A loop proline, flanked by small hydrophobic residues, is the landmark of this site on an ArsR-type helix-turn-helix protein from Paenibacillaceae. The binder is a nanobody of 112 residues. All structures and binding outcomes described here are computer predictions, not measurements.

Target sequence: MKVLYHPERDDIQLSSVLYALSDPIRLSVVAEMRRSGERPCNYFEVPIAKSTLSHHIRTLREAGVITTRIQGTQRFISVREEDLEARFPGLLNSILEAYEKTQSQEQCAESE

Starting nanobody: EVQLVESGGGLVQAGGSLRLSCVASGIIVSRVMIAWYRQPPGNERDWVATILLDSIDYADSVKGRFTVSRDNAKNTLYLQMNSLEPEDTATYYCWDHYRKIWGQGTLVTVSS

Predicted complex (target, then binder):
Amino acid sequence: MKVLYHPERDDIQLSSVLYALSDPIRLSVVAEMRRSGERPCNYFEVPIAKSTLSHHIRTLREAGVITTRIQGTQRFISVREEDLEARFPGLLNSILEAYEKTQSQEQCAESE
Amino acid sequence: EVQLVESGGGLVQAGGSLRLSCVASGIIVSRVMIAWYRQPPGNERDWVATILLDSIDYADSVKGRFTVSRDNAKNTLYLQMNSLEPEDTATYYCWDHYRKIWGQGTLVTVSS
């Protein structure tokens, strides 16, 4: 039986969470996971190589941002919202709200 | 409203080159995850390449032959396709991953 590492709530480190969310692909994936809820890993259809996605998922899991539940041959992933809110109140919400604003903004005049 | 418009498709001989363009409006291409997909005749869409900020990833089948680039002033993404093979024949699409929006596609036909 394969045992996946997840830090306990009290062992989640702020610096590890910030590092895990600093990558634009990982940030994008976490935002999608929160919107969708728990899903099998292959649900997200992130347009990157599967080995690259697996590495990102491991990085997020080991930082305490997500949890992976193994059921048969499938891995279900979800954001550890309750744990992150308990450890760092408001942090994840603020980060993802800022991320969503950058994704929904109209084209700036500066880019013209 | 977000729009993605592909262009640059056409008929090309095997071994040849072609550059596709994806002009975006309603988003800033330098800030979002944009991917190229292709749909061979009678088949499902296949992932080709993705760009997000400075990160670029390619499907194994196109590595070394295709290059993604970006012109921020024109809000345009490019796909440079070299050493084309008949198996590269497909309709090529841009994809905004966050919004789940496709462009209309541009047809590339590679003749032997």
């Amino acid at each position: 039986m394969k045992v996946l590492y997840h830090p306990e709530r009290d062992d989640i480190q702020l610096s590890s969470v910030l590092y895990a969310l600093s990558d634009p692909i990982r940030l994008s994936v976490v935002a999608e996971m929160r919107r969708s809820g728990e899903r099998p890993c292959n649900y997200f259809e992130v347009p990157i190589a599967k080995s690259t996605l697996s590495h990102h998922i491991r990085t997020l899991r080991e930082a305490g941002v997500i949890t992976t539940r193994i059921q048969g041959t499938q891995r279900f992933i979800s954001v550890r919202e309750e744990d992150l809110e308990a450890r760092f109140p408001g942090l994840l919400n603020s980060i993802l709200e800022a991320y969503e604003k950058t994704q929904s903004q109209e084209q700036c005049a500066e880019s013209e | 409203e977000v729009q993605l418009v592909e262009s640059g498709g056409g008929l090309v001989q095997a071994g040849g080159s072609l550059r596709l363009s994806c002009v975006a409006s309603g988003i800033i291409v330098s800030r979002v995850m944009i991917a190229w997909y292709r749909q061979p005749p009678g088949n499902e869409r296949d992932w080709v390449a993705t760009i997000l900020l400075d990160s670029i990833d390619y499907a194994d089948s196109v590595k070394g032959r295709f290059t993604v680039s970006r012109d921020n002033a024109k809000n345009t993404l490019y796909l440079q396709m070299n050493s084309l093979e008949p198996e590269d024949t497909a309709t090529y699409y841009c994809w905004d991953h966050y919004r789940k929006i496709w462009g209309q596609g541009t047809l590339v036909t590679v003749s032997s």

Numbering runs sequentially along each chain, not by an antibody scheme. Initially, nanobody residues Met33, Ala35, Tyr37, Trp47, Thr50 and His97 surround the target's Pro47. CDR2 also meets the helix bearing Pro24 and Ile25, while CDR3 reaches the target's Glu32, Glu100 and Gln103. Every replacement is made in the nanobody, and each design is compared with the best so far, the incumbent.

## Design 1: Gly26Tyr

Gly26 in CDR1 only grazes the target's Gln105, Glu106 and Gln107. With tyrosine here, predicted affinity is essentially unchanged. The new residue lies against Gln105 and forms a backbone hydrogen bond with it, but contacts this near the target's presumably mobile end may be worth little. The starting nanobody remains the incumbent.

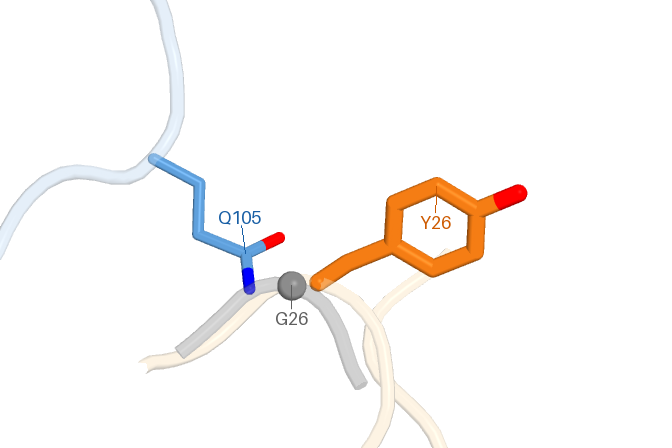
Gly26Tyr beside the target's Gln105, with the old side chain in gray, the new one in orange and target residues in blue. The close-ups each come from a single predicted structure, whose polar contacts are dashed; some don't hold up in repeat predictions, and the text doesn't count them.

## Design 2: Gly26Ser and Leu52Asp

Gly26 is peripheral, whereas Leu52 in CDR2 rests on the target's Pro24 and Ile25. Predicted binding is much weaker, and the pair is dropped. No reliable binding mode emerges. A charge against a nonpolar patch is the likelier cause, although neither replacement is tested alone.

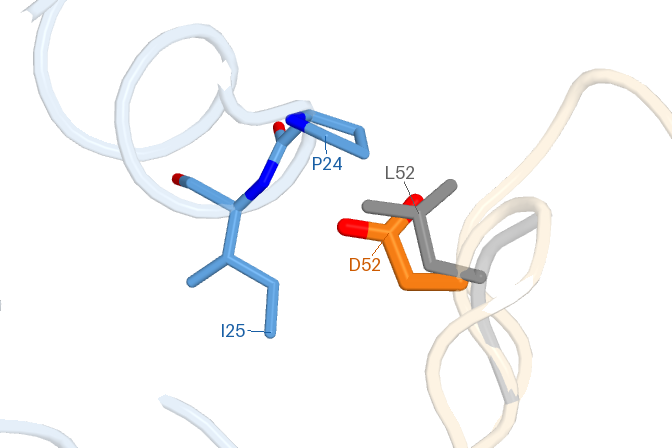
Leu52Asp, overlaid on the earlier design's pose, with the target's Pro24 and Ile25.

## Design 3: Ser55Phe

Ser55 in CDR2 has no persistent contact with the target. Phenylalanine is expected to enhance affinity, and this design becomes the incumbent. The ring settles against the target's Ile25 and Ile48, probably burying hydrophobic surface that serine is too small to cover.

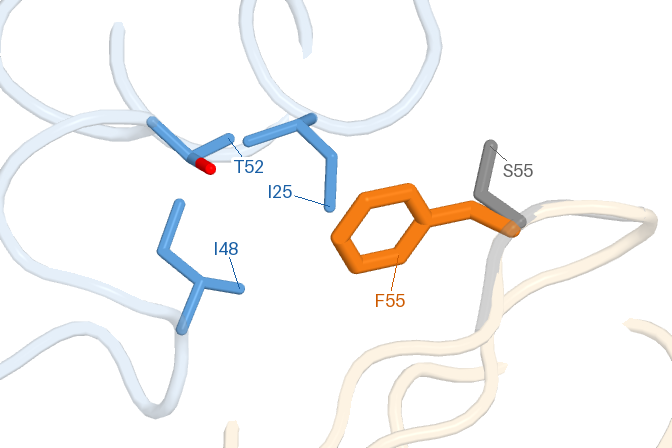
Ser55Phe with the target's Ile25, Ile48 and Thr52.

## Design 4: Thr50Phe and Leu53Met

In CDR2, Thr50 touches the target's Pro47 and hydrogen-bonds to its backbone, while Leu53 leans on Pro24. Predicted affinity is far lower, so the incumbent stands. The complex cannot be modelled with confidence. Phenylalanine lacks threonine's hydroxyl and may crowd the proline, though methionine could share the blame.

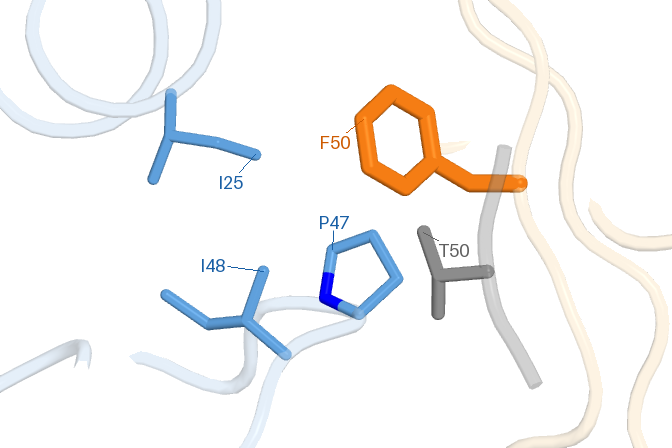
Thr50Phe with the target's Ile25, Pro47 and Ile48.

## Design 5: Gly26Asp

In the incumbent, Gly26 just brushes the target's Gln105. Aspartate leaves predicted binding about level and is not adopted. It forms a backbone hydrogen bond with Gln107, another peripheral contact of little apparent value.

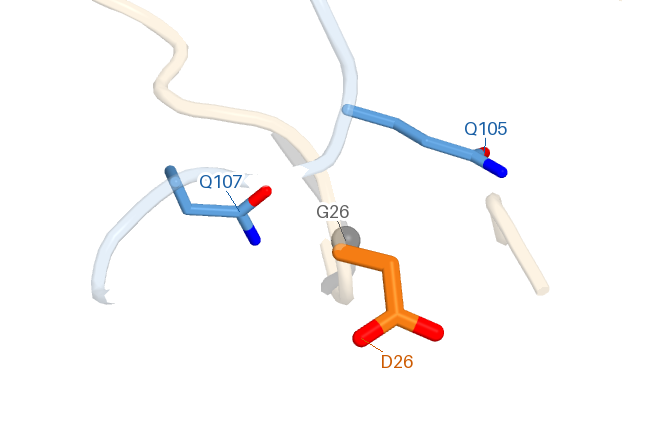
Gly26Asp with the target's Gln105 and Gln107.

## Design 6: Val32Lys

Val32 in CDR1 makes glancing contact with the target's Gln103. Lysine has no appreciable effect on predicted affinity, and valine stays. The longer chain lies against Gln103, and the nanobody's Arg99 gains a hydrogen bond to the Ser104 backbone, but its Tyr98 no longer rests on Glu100. These shifts may cancel.

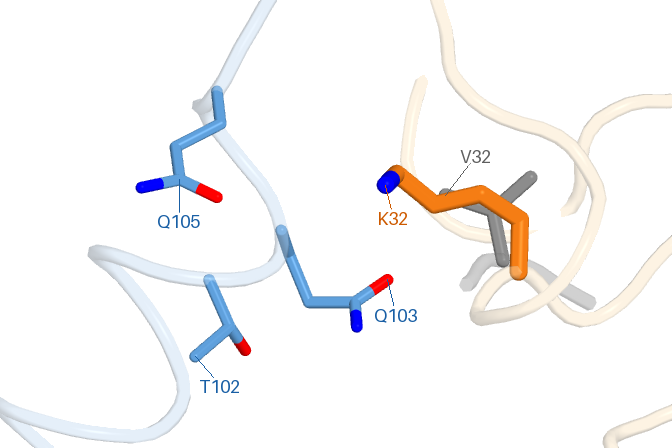
Val32Lys with the target's Thr102, Gln103 and Gln105.

## Design 7: Asp57Leu

Asp57 in CDR2 hydrogen-bonds to the backbone of the target's Ala49. Leucine is expected to reduce affinity sharply and is rejected. No dependable pose is found. Leucine is close to aspartate in size but cannot accept a hydrogen bond, which suggests that this polar link helps anchor the target loop.

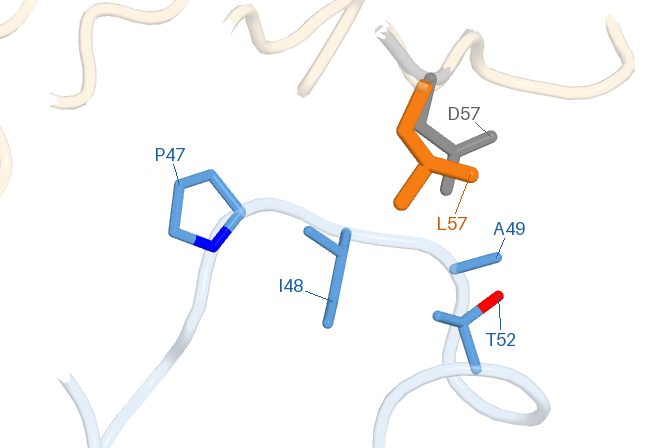
Asp57Leu, overlaid on the earlier design's pose, with the target's Pro47, Ile48, Ala49 and Thr52.

## Design 8: Leu53Tyr

Leu53 sits against the target's Pro24. Predicted binding with tyrosine is much the same, and the incumbent is kept. The ring meets the same proline, so its extra bulk seems to offer nothing.

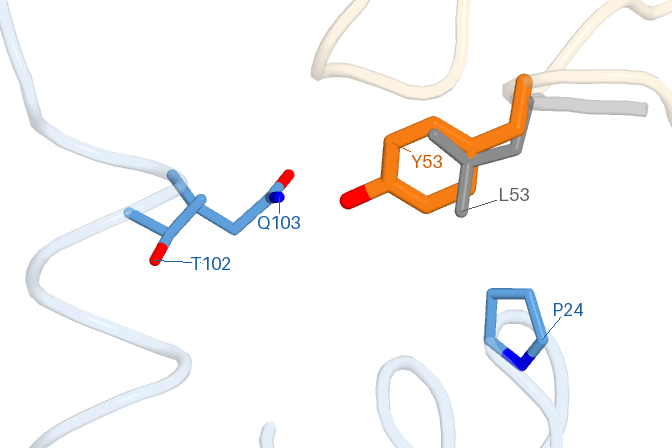
Leu53Tyr with the target's Pro24, Thr102 and Gln103.

## Design 9: Ile28Leu and Arg99Leu

Ile28 in CDR1 skims the target's Cys108, and Arg99 in CDR3 hydrogen-bonds to the Gln103 backbone. Together the replacements lower predicted affinity, and neither is retained. Leu28 lies against Gln105, but Leu99 finds no lasting partner and the nanobody's Tyr98 loses its packing with Glu100. The missing arginine bond is a plausible cause.

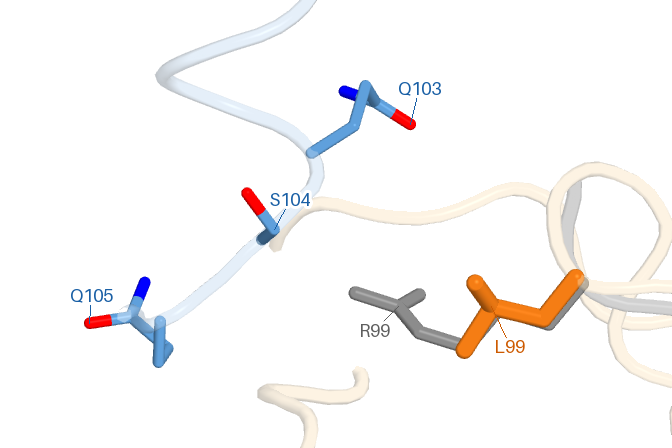
Arg99Leu with the target's Gln103, Ser104 and Gln105.

## Design 10: Thr50Ser and Arg99Tyr

Thr50 and Arg99 hydrogen-bond to the target backbone at Pro47 and Gln103, respectively. Predicted binding is weaker, leaving the incumbent in place. Serine preserves threonine's contacts, and the nanobody's Met33 and Trp95 pick up Ile25 and Pro47, respectively. The new tyrosine, however, scarcely reaches Gln103 and Ser104, so suspicion falls mainly on position 99.

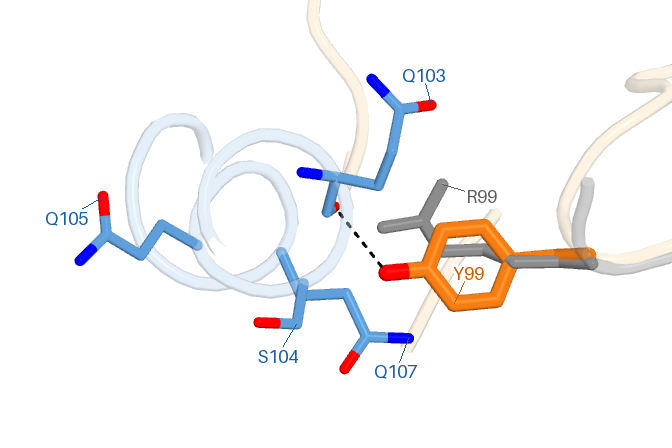
Arg99Tyr with the target's Gln103, Ser104, Gln105 and Gln107.

## Design 11: Tyr98Asn

Tyr98 in CDR3 lies across the target's Arg35, Glu100 and Gln103 and hydrogen-bonds to Glu100. Asparagine is expected to reduce affinity and is set aside. It only brushes the target's Ser28 and Gln103, apparently too short to take over the ring's packing or its bond.

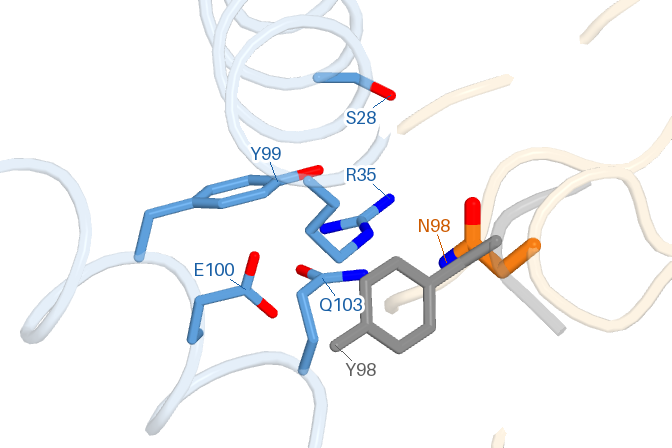
Tyr98Asn with the target's Ser28, Arg35, Glu100 and Gln103.

## Design 12: Leu53Gln

Leu53 contacts the target only at Pro24. With glutamine, predicted affinity is higher, and the design becomes the incumbent, carrying Phe55 with it. Gln53 still rests on Pro24, and the nanobody's Met33 adds contact with Val46. A polar tip may suit a partly exposed position, but the contacts do not clearly explain the gain.

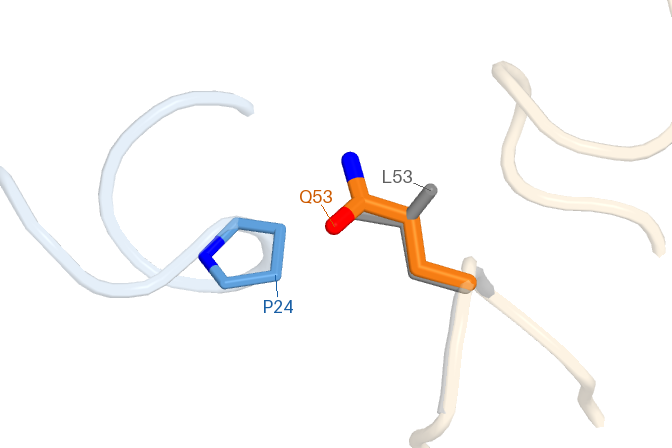
Leu53Gln with the target's Pro24.

## Design 13: Arg99Gln

Arg99 now hydrogen-bonds to the target backbone at Gln103 and Ser104 and lies against the latter. Predicted binding is weaker with glutamine, so arginine stays. Gln99 hardly touches either residue. Tested alone, this replacement suggests that polarity is insufficient without arginine's reach or charge, consistent with the leucine and tyrosine designs.

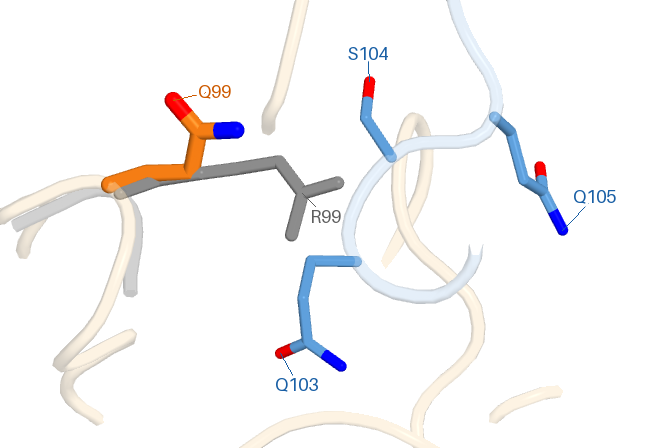
Arg99Gln with the target's Gln103, Ser104 and Gln105.

## Design 14: Ile27Val and Tyr98Arg

Ile27 in CDR1 grazes the target's Gln105, while Tyr98 spans Arg35, Glu100 and Gln103. Predicted affinity holds roughly steady, and the pair is not carried forward. Val27 remains marginal, and the nanobody's Thr50 adds contact with Ile48. Arg98 lies against Gln103 and forms a salt bridge with Glu100, but repulsion from the target's nearby Arg35 may offset that attraction.

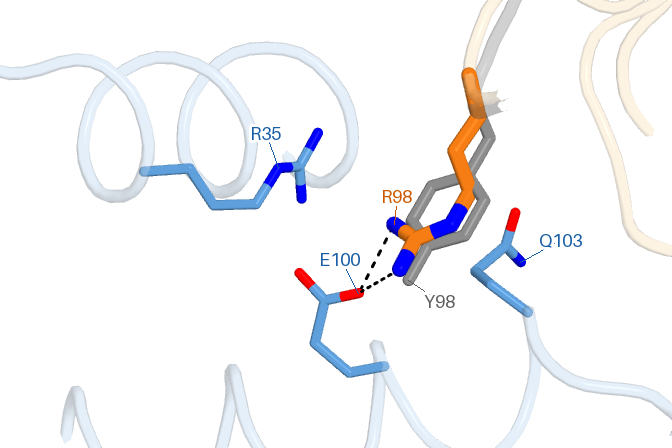
Tyr98Arg with the target's Arg35, Glu100 and Gln103.

## Design 15: Ala35Asn and Tyr98Arg

Ala35 in CDR1 touches the target's Pro47, and Tyr98 bonds to Glu100 while contacting Arg35 and Gln103. This combination is expected to reduce affinity greatly and is discarded. Arg98 behaves as in the previous design, which points to asparagine as the cause. Asn35 still meets Pro47, but the nanobody's Tyr37 and Thr50 lose their packing on it, and His97 loses its hydrogen bond to Glu32. A larger, polar residue probably distorts the proline's pocket.

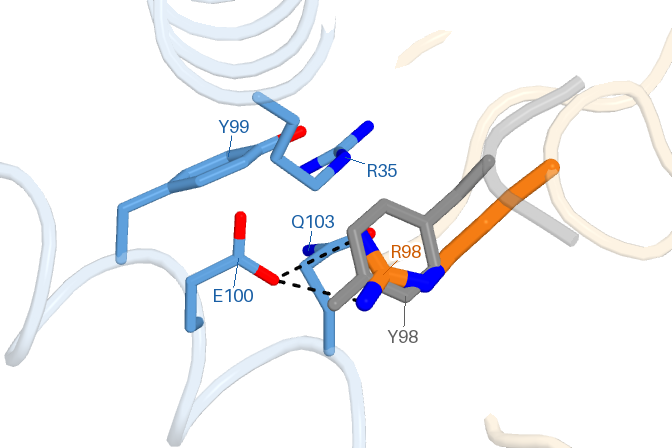
Tyr98Arg with the target's Arg35, Tyr99, Glu100 and Gln103.

## Design 16: Thr50Arg

Thr50 both packs against and hydrogen-bonds to the target's Pro47. With arginine, predicted binding is far weaker, and the incumbent is unchanged. Arg50 keeps both interactions and reaches Ile25, and new contacts appear elsewhere. Yet the nanobody's Leu52 leaves Ile25, Gln53 leaves Pro24 and Met33 leaves Val46. The bulky, charged chain seems to pry CDR2 from the hydrophobic patch, in keeping with the phenylalanine design.

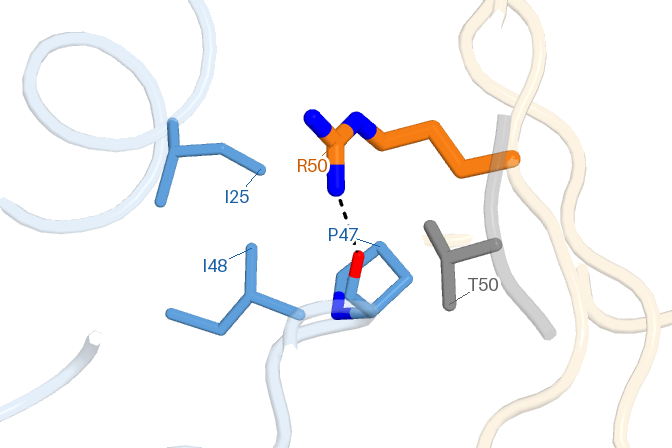
Thr50Arg with the target's Ile25, Pro47 and Ile48.

## Design 17: Leu52Phe and Asp57Glu

Leu52 covers the target's Pro24 and Ile25, and Asp57 bonds to the Ala49 backbone. Predicted binding is stronger, making this design the incumbent. Phe52 keeps leucine's partners and extends to the target's Ser28. Glu57 preserves the backbone bond, packs against the target's Ala49 and Thr52, and hydrogen-bonds to that threonine. Each replacement retains the old chemistry with greater reach, so either or both could account for the gain.

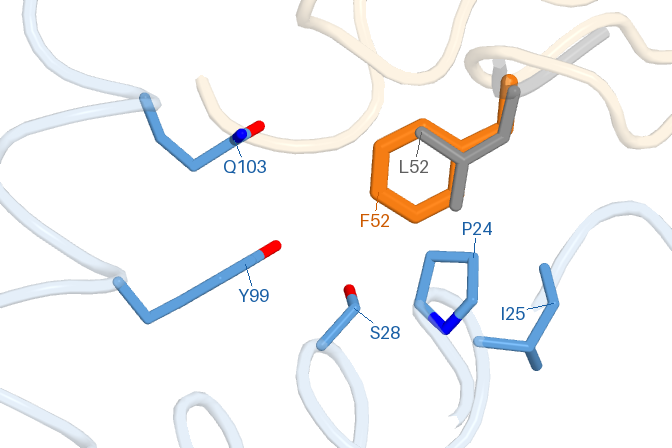
Leu52Phe with the target's Pro24, Ile25 and Ser28.

## Design 18: Tyr98Asp

Tyr98 rests on the target's Glu100 and Gln103, hydrogen-bonding to the former. Aspartate gives lower predicted affinity and is not kept. It merely grazes the target's Ser28, Tyr99 and Gln103. The nanobody's Phe52 gains contact with that tyrosine, but its Lys100 loses a salt bridge to Glu32. Like asparagine, aspartate seems too short, and Glu100 may also repel it.

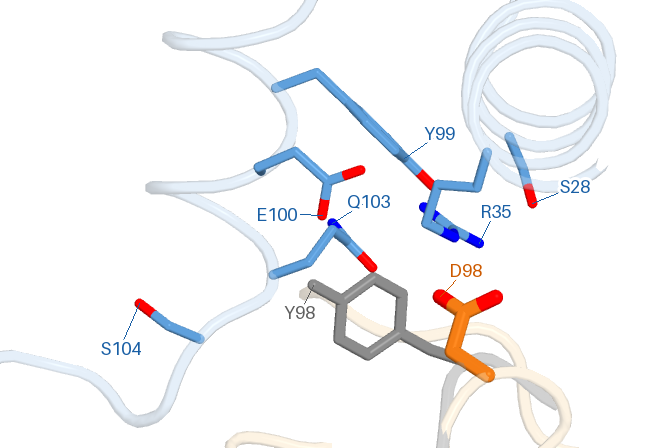
Tyr98Asp with the target's Ser28, Arg35, Tyr99, Glu100 and Gln103.

## What the target asks of a binder

Design 17 is the best overall, combining Leu52Phe, Leu53Gln, Ser55Phe and Asp57Glu, all in CDR2. Its interface is modelled with confidence, and its predicted affinity is far higher than the starting nanobody's.

Final nanobody: EVQLVESGGGLVQAGGSLRLSCVASGIIVSRVMIAWYRQPPGNERDWVATIFQDFIEYADSVKGRFTVSRDNAKNTLYLQMNSLEPEDTATYYCWDHYRKIWGQGTLVTVSS

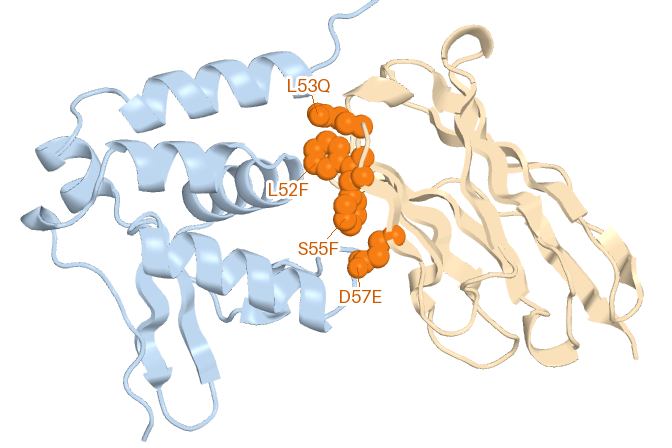
The final complex, with the target in pale blue, the nanobody in pale orange and side chains that differ from the start as orange spheres.

The predictions favor a snug pocket for the target's Pro47, lined by the nanobody's Met33, Ala35, Tyr37, Trp47 and His97, with a small hydroxyl-bearing residue at 50. Beside it, they favor aromatic rings at nanobody positions 52 and 55 over the target's Pro24, Ile25 and Ile48, glutamine at 53, and a carboxylate at 57 to bond with the Ala49 backbone.

In CDR3, the modelled interface prefers a long hydrogen-bond donor at 98 facing the target's Glu100 and arginine at 99 for the backbone around Gln103, while His97 and Lys100 engage the target's Glu32. Extra CDR1 contacts near the target's tail bring no clear predicted benefit. The features to avoid, by these predictions, are bulk at nanobody position 50, a nonpolar residue at 57, short side chains at 98, loss of Arg99 and, on the evidence of paired replacements, a larger polar residue at 35 or an acid at 52.